# Side-chain replacements in a minibinder against a rhodanese domain-containing protein

The target is a rhodanese domain-containing protein from Alphaproteobacteria.

Target sequence: MRPLLLALALTIATPAFAQANPQIDYPAFEALAARVAPQRAARLLAFDAFKAEAARPGALLLDARSKDAFARGHIKGAVNLPLTDFTADSLAAVIGPDTNRPILIYCNNNFSNDQSPVPVKAAALALNIQTFINLVGYGYPNVRELADVVDFNDPKVEWVTG

Starting minibinder: SDDVEYKLWERRGTLYLALFADDDDEYDEALDFIEDVVDAIEEEGIDVDSLIAAIDDDGYLDIFKATRDGDKFKLRKLDMKDDF

Predicted starting complex, target first:
Amino acid sequence: MRPLLLALALTIATPAFAQANPQIDYPAFEALAARVAPQRAARLLAFDAFKAEAARPGALLLDARSKDAFARGHIKGAVNLPLTDFTADSLAAVIGPDTNRPILIYCNNNFSNDQSPVPVKAAALALNIQTFINLVGYGYPNVRELADVVDFNDPKVEWVTG
Amino acid sequence: SDDVEYKLWERRGTLYLALFADDDDEYDEALDFIEDVVDAIEEEGIDVDSLIAAIDDDGYLDIFKATRDGDKFKLRKLDMKDDF
């Protein structure tokens, strides 16, 4: 009876052979991140240039933080679509039909304040990384990222609540 | 009701509607406009699979989806629990 119980235990461990989900593609993500890295490097903007480009007609200043974080404070003129809401449909609805529309992004790690609503995240996990990769992956290549760390109490930031 | 601005376009059988609102009254007018567009799709028999509408309320986005249900479309506000 012990050999049968050992065989059942080995059979129970077999569920680790679950089929890979074809809707999730890790190798494609790794390849995308590698392609995006040099594009991002060429598209980092110092604060004054970032604000000037965000203010141009037709640009989108995108805040991919949570809705609650956005309500507690954001850069004036930002539009909120949380990263967790990114789909082909939601991005098309926010961005419109011009896939080359300029998109300006910022996140928590662009602020020195390190407090609600912009607590600093680990550098390798900063939201701008995920947002930039997602936008390019969905077919929106014209992304610019804020390079600087700023204090949201600086009047130049034009920080707003509500 | 006077200044509800919108953009409308089609992509791969989906109709997209972007609306802007600066206050609660304009928001309610934008909602009414979305419903009117759904009614027009139904009445005219426009051949689309769905409508995706977004109301930009001073940077806050509410997103709605209407999907075909027989001769009608069913309109709902999207949230992560229901759509994922």

Every structure and binding outcome here comes from prediction, and none has been measured.

## I52Q + D62G + K65L + F84I

Suppose we introduce I52Q + D62G + K65L + F84I into the starting binder. What happens to binding? It is predicted to decrease, so the starting design remains the reference, the best design so far.

In the reference, binder I52 on the third strand rests against target D89, and binder D62 on the fourth forms a salt bridge with target K67. Binder K65 and F84 only graze target D89 and T84, respectively. The mutant cannot be placed reliably on the target. Glycine removes the salt-bridging group and tends to destabilize strands, but the blame cannot be assigned to any one replacement.

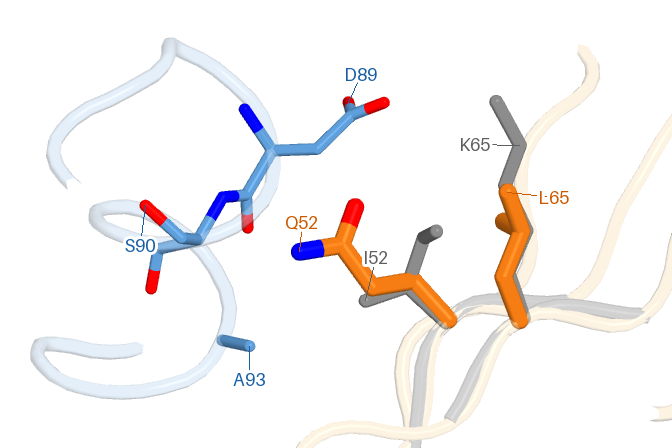
I52Q and K65L near target D89, S90 and A93, with the mutant laid onto the earlier pose, old side chains in gray, new ones in orange and target residues in blue. These views use one predicted model apiece and draw its polar contacts as dashes; the discussion ignores those that don't recur across predictions.

## M80F

Is M80F a stronger binder than the reference, or a weaker one? Neither: it is predicted to bind about equally, and the reference stays.

Binder M80 sits in a loop and leans on target D85. Phenylalanine is also large and nonpolar, so it might serve similarly, but the mutant's pose is too uncertain to show what the ring touches.

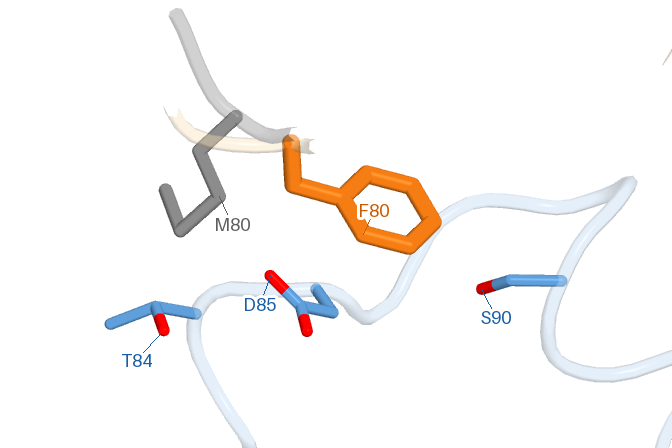
M80F beside target T84, D85 and S90.

## D56Y

Should we prioritize D56Y when choosing binders to make? No, predicted binding falls, and we keep the reference.

Binder D56, on the third strand, makes only glancing contact with target V79. A ring near a valine could in principle add nonpolar contact, yet no dependable pose emerges. Tyrosine may be too bulky here, though the contacts do not settle the matter.

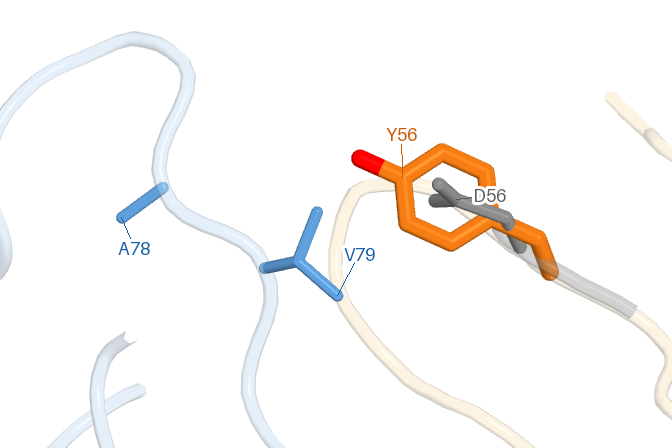
D56Y near target A78 and V79.

## L61M

Would L61M count as affinity maturation? No, predicted affinity stays about flat, and the replacement is not kept.

From the binder's fourth strand, L61 lies against target V79 and V94, and methionine reaches the same valines. Binder A54 also settles against target A93, and binder Y60 against target K67, without a clear benefit. This hydrophobic patch seems to accept either side chain.

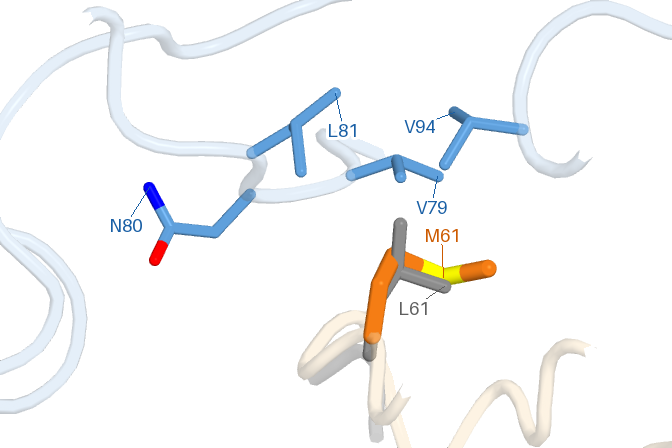
L61M among target V79, N80, L81 and V94.

## I63F

Is I63F deleterious to binding? No, it is predicted to be highly advantageous, and this mutant becomes the reference.

Binder I63, also on the fourth strand, only brushes target L81 and S90. Phenylalanine presses against both and extends to target A93 and V94. The likely explanation is that isoleucine leaves a largely nonpolar hollow underfilled, while the broader ring fills it and shields it from water.

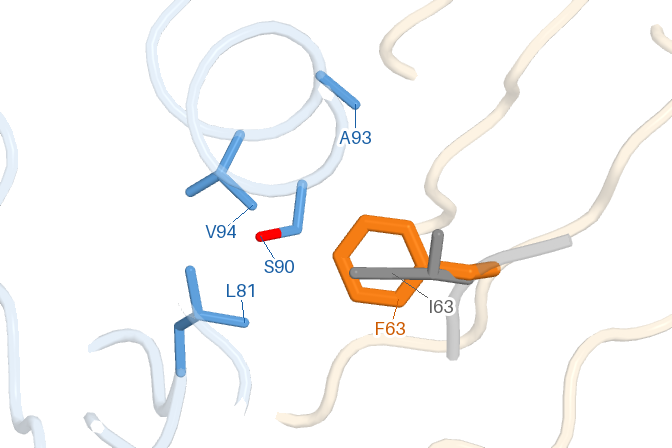
I63F with target L81, S90, A93 and V94.

## L61I

With F63 in place, what happens to binding if we introduce L61I? It is predicted to stay about where it is, so the reference is unchanged.

In this background, binder L61 touches target L81 as well as V79 and V94. Isoleucine keeps the valines and gives up L81, while binder Y60 gains contact with target K67. As with methionine, hydrophobic character appears to matter more than exact shape.

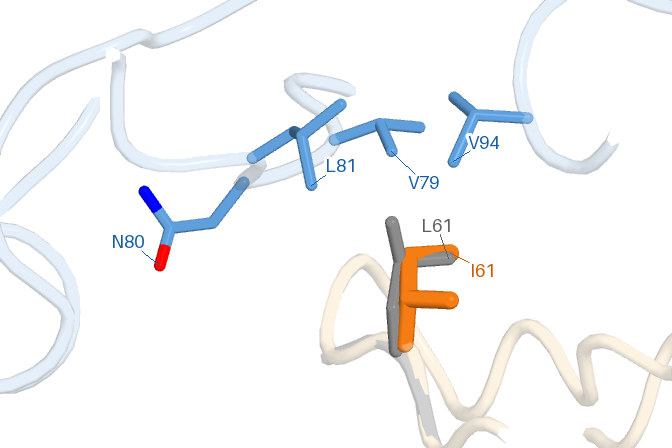
L61I among target V79, N80, L81 and V94.

## A54S

Does A54S make a stronger binder or a weaker one? A much weaker one, by prediction, and we set it aside.

Alanine and serine at this third-strand position both just skim target A93. The differences lie elsewhere: binder W9 loses its contact with target A92, binder L61 with target L81, and binder F63 with target S90. Binder F84 gains target T87. Perhaps a hydroxyl is poorly accommodated beside the nonpolar patch and unsettles the fit, but the local contact alone does not explain so large a loss.

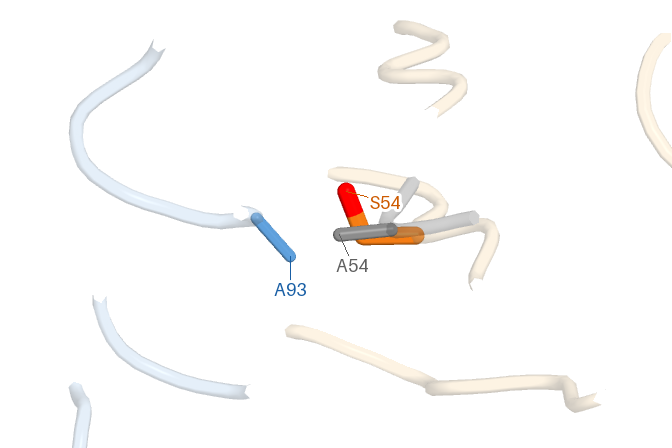
A54S next to target A93.

## L61D

Does L61D deserve priority? No, predicted binding drops sharply, and the reference holds.

Binder L61 is nestled against target V79, L81 and V94, whereas the aspartate mutant has no trustworthy pose. Methionine and isoleucine are both tolerated here, so the probable trouble is charge. A carboxylate would have to shed water to sit among these hydrocarbon side chains, which offer it no hydrogen bonds in return.

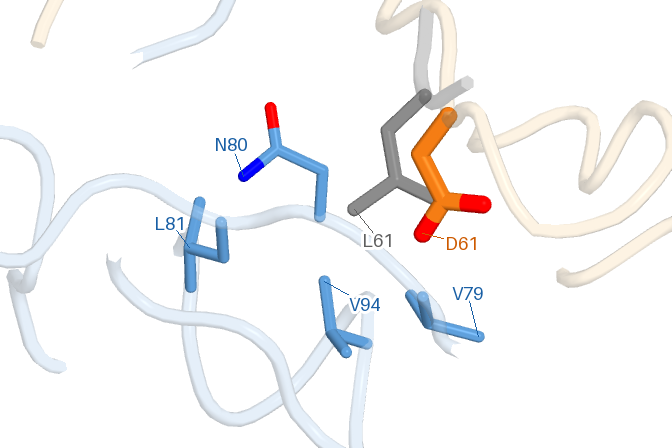
L61D among target V79, N80, L81 and V94.

## F63Q

Would F63Q mature affinity? No, it is predicted to erode affinity severely, so F63 stays.

The binder's ring covers target L81, S90, A93 and V94, and with glutamine the complex can no longer be modelled with confidence. Glutamine has length, but its tip is polar and it lacks a broad hydrophobic face. Taken with the earlier isoleucine, this suggests that the hollow rewards both bulk and nonpolar character.

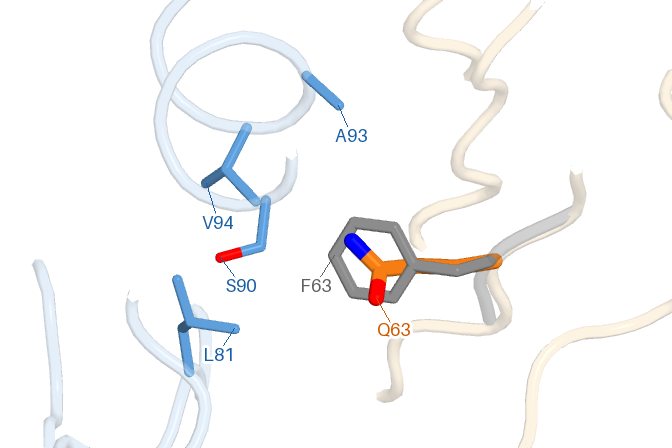
F63Q laid onto the earlier pose, with target L81, S90, A93 and V94.

## Y60D

Is Y60D harmful to binding? Yes, the predicted damage is large, and the mutant is dropped.

Binder Y60, on the fourth strand, lies against target F70, A71 and G162, and forms a hydrogen bond to the backbone of G162. The aspartate mutant finds no convincing placement. A short, charged side chain presumably can neither cover that surface nor reach the same backbone partner, though we cannot say which loss matters more.

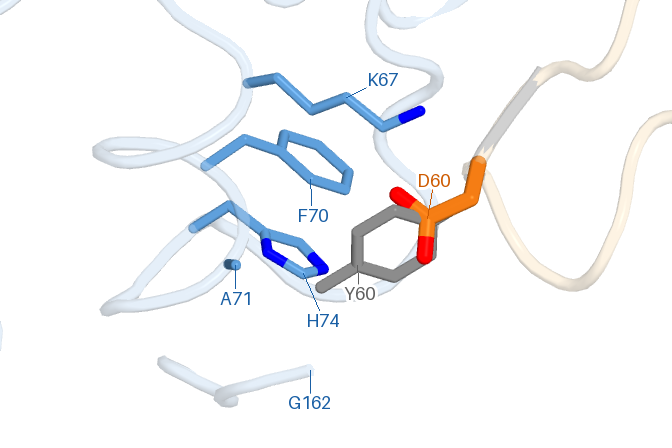
Y60D near target K67, F70, A71, H74 and G162.

## R11Y

If we introduce R11Y, how does binding respond? It is predicted to decrease greatly, and we stay with the reference.

Binder R11, on the first strand, lightly touches target A92 and Y140. Tyrosine makes no persistent contact with the target, although binder F84 picks up target T87. Such faint contacts do not account for the size of the drop. Arginine's flexible reach or its charge may matter in ways they do not reveal.

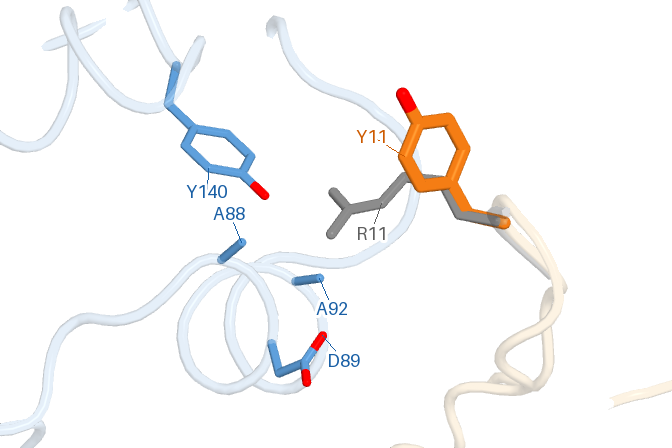
R11Y near target A88, D89, A92 and Y140.

## G59L

Which describes G59L better, stronger or weaker than the reference? Far weaker, according to the prediction, so glycine is retained.

Binder G59 lies in the loop just before the fourth strand, where its backbone hydrogen-bonds to the backbone of target N80. With leucine, the pose becomes uncertain. Glycine allows close approach and backbone angles that other residues resist, so a side chain here may crowd the target or distort the loop that makes this bond.

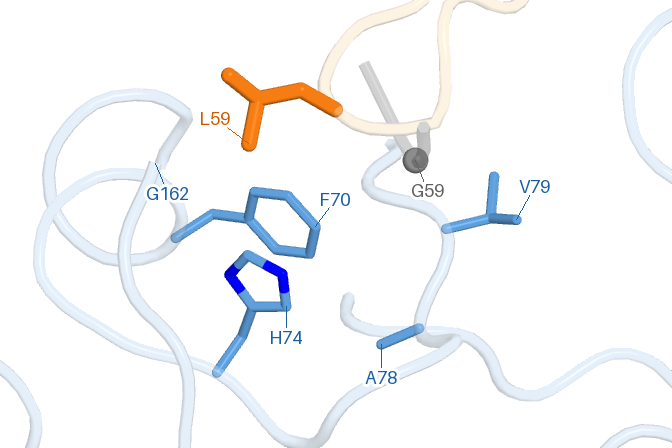
G59L near target F70, H74, A78, V79 and G162.

## W9F + L61I + M80F + K81D

Should W9F + L61I + M80F + K81D go on the list to make? Yes, predicted binding rises, and the whole set passes into the new reference.

On the binder's first strand, W9 lies against target A92, A93, G96 and P97, and the smaller F9 keeps all but A93. Binder I61 holds target V79 and V94 but releases target L81. Binder F80 rests on target D85, as methionine did. Neither lysine nor aspartate at binder position 81 has a lasting target contact.

L61I and M80F each made little difference alone in earlier backgrounds, which may point to W9F, K81D or a combined effect. No mutant separates these possibilities, and the contacts do not explain the gain.

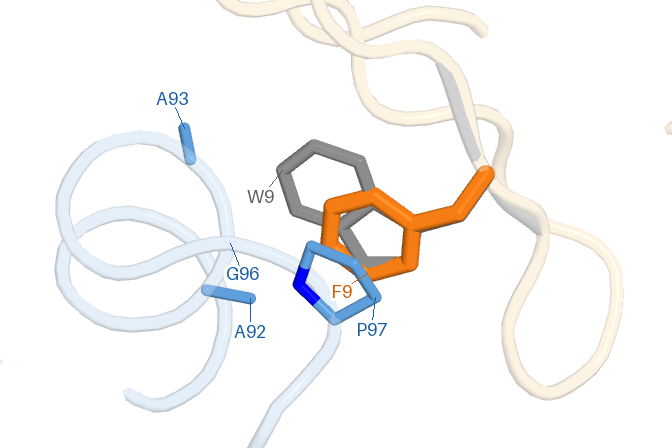
W9F against target A92, A93, G96 and P97.

## Y16N + Y60L + I61V + F63L

Is Y16N + Y60L + I61V + F63L an affinity-maturing combination? No, predicted affinity falls steeply, and none of it is carried forward.

In the reference, binder Y16 on the second strand hydrogen-bonds to target D89 and lies across D89, A92 and A93. Binder Y60 engages target F70, A71 and G162, while binder I61 and F63 cover the patch around target V94. Each replacement shrinks a contacting side chain, and the mutant has no reliable pose. Lost aromatic surface and hydrogen bonds are plausible causes, but their shares are unknown.

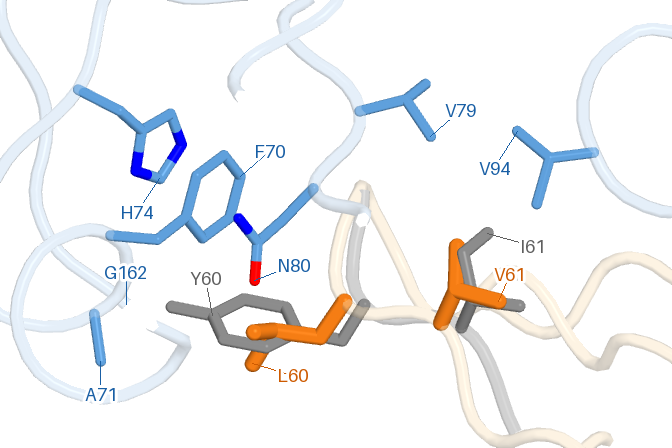
Y60L and I61V with target F70, A71, H74, V79, N80, V94 and G162.

## A18S

Does A18S hurt binding? No, it is predicted to help, and the mutant takes over as the reference.

Binder A18, on the second strand, is only just in contact with target A93. Serine adds a hydrogen bond to that residue's backbone, and binder K7 now rests against target P97. Compare A54S, the same chemical change beside the same target residue, which forms no such bond. A small hydroxyl seems to pay its way when it is positioned to meet a partner.

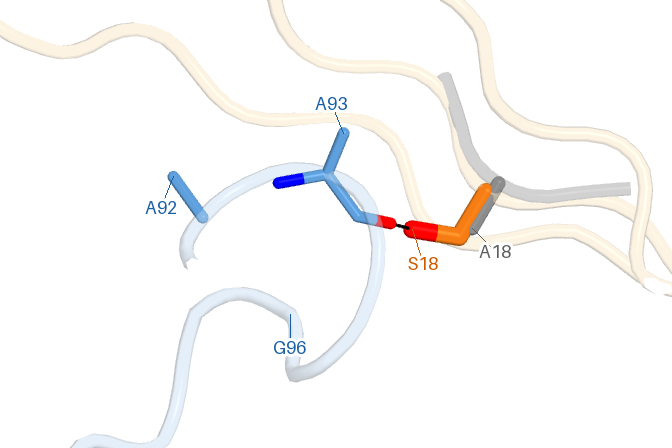
A18S beside target A92, A93 and G96.

## A54V + D56E + D58E + F80Y

What happens to binding with A54V + D56E + D58E + F80Y? It is predicted to stay roughly level, so the reference stands.

Binder V54 sits against target A93, as alanine does in this reference. Binder E56 makes fuller contact with target V79, and binder E58 newly grazes target F70. Binder Y80 keeps target D85 but loses target L81. Elsewhere, binder Y60 gains target K67 and binder F84 gains target D85.

Against these gains, binder S18 loses its hydrogen bond, binder F63 slips off target A93, and binder K7 leaves target P97. The changes may simply cancel. Valine's apparent tolerance at position 54 hints that serine's problem there is polarity rather than size.

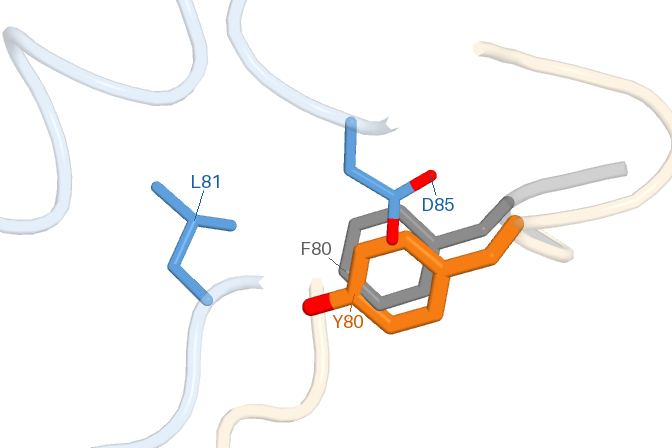
F80Y near target L81 and D85.

## K7E

Is K7E stronger or weaker than the reference? Neither: predicted binding is about equivalent, and lysine stays.

Binder K7, on the first strand, leans on target P97 but brings its positive charge near target R101. Glutamate removes that like-charge pairing, yet only skims target G96 and P97 and shows no salt bridge. Relief from repulsion may be offset by poorer packing, or the position may matter little.

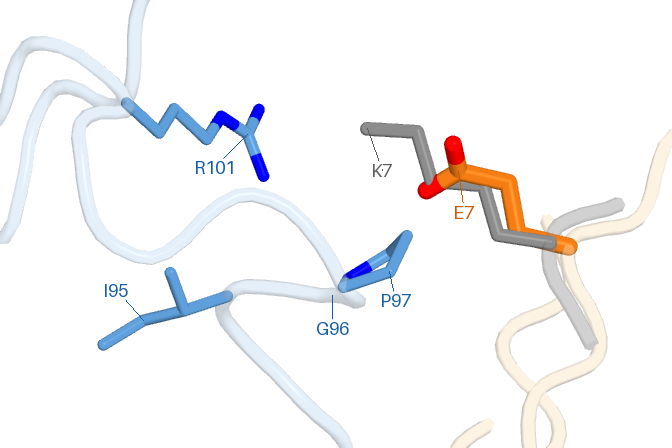
K7E near target I95, G96, P97 and R101.

## The resulting design

The best design overall is the reference established by A18S. It carries W9F + A18S + L61I + I63F + M80F + K81D, has a confidently modelled interface, and is predicted to bind far better than the starting design.

Final sequence: SDDVEYKLFERRGTLYLSLFADDDDEYDEALDFIEDVVDAIEEEGIDVDSLIAAIDDDGYIDFFKATRDGDKFKLRKLDFDDDF

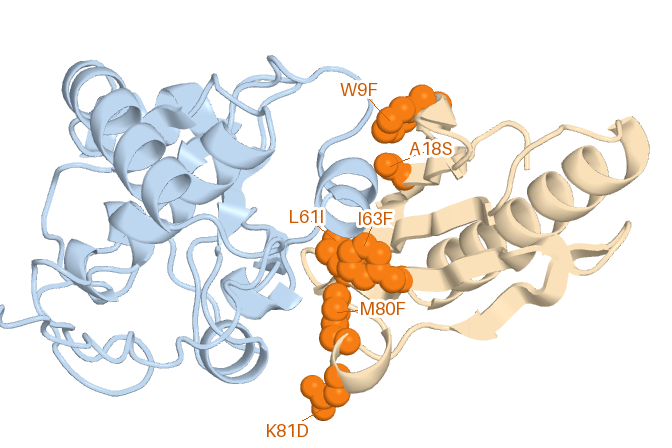
The whole final complex, with the target in pale blue, the binder in pale orange and side chains that differ from the start as orange spheres.

## What this target wants from a binder

The predictions favor a binder whose strands present nonpolar side chains to target V79, L81, A93 and V94. Phenylalanine at binder position 63 gives the clearest gain, and position 61 accepts leucine, isoleucine or methionine. Position 54 appears to suit a small nonpolar residue.

Around that core, they favor binder G59 for its backbone bond to target N80, binder Y60 against target F70 and G162, and binder S18 bonded to the backbone of target A93. Binder R11 is worth keeping, and in the final model it hydrogen-bonds to target Y140. Binder Y16 at target D89 and an aromatic ring at position 9 near target P97 also contribute contacts, though neither position is tested alone. Binder positions 7 and 80 look more permissive.

The predictions disfavor aspartate at binder positions 60 and 61, glutamine at 63, serine at 54, leucine at 59, and tyrosine at 11 or 56. They also argue against shrinking the main contacting side chains together. On this surface, they favor filling the hydrophobic patch and placing polar groups where a partner is within reach.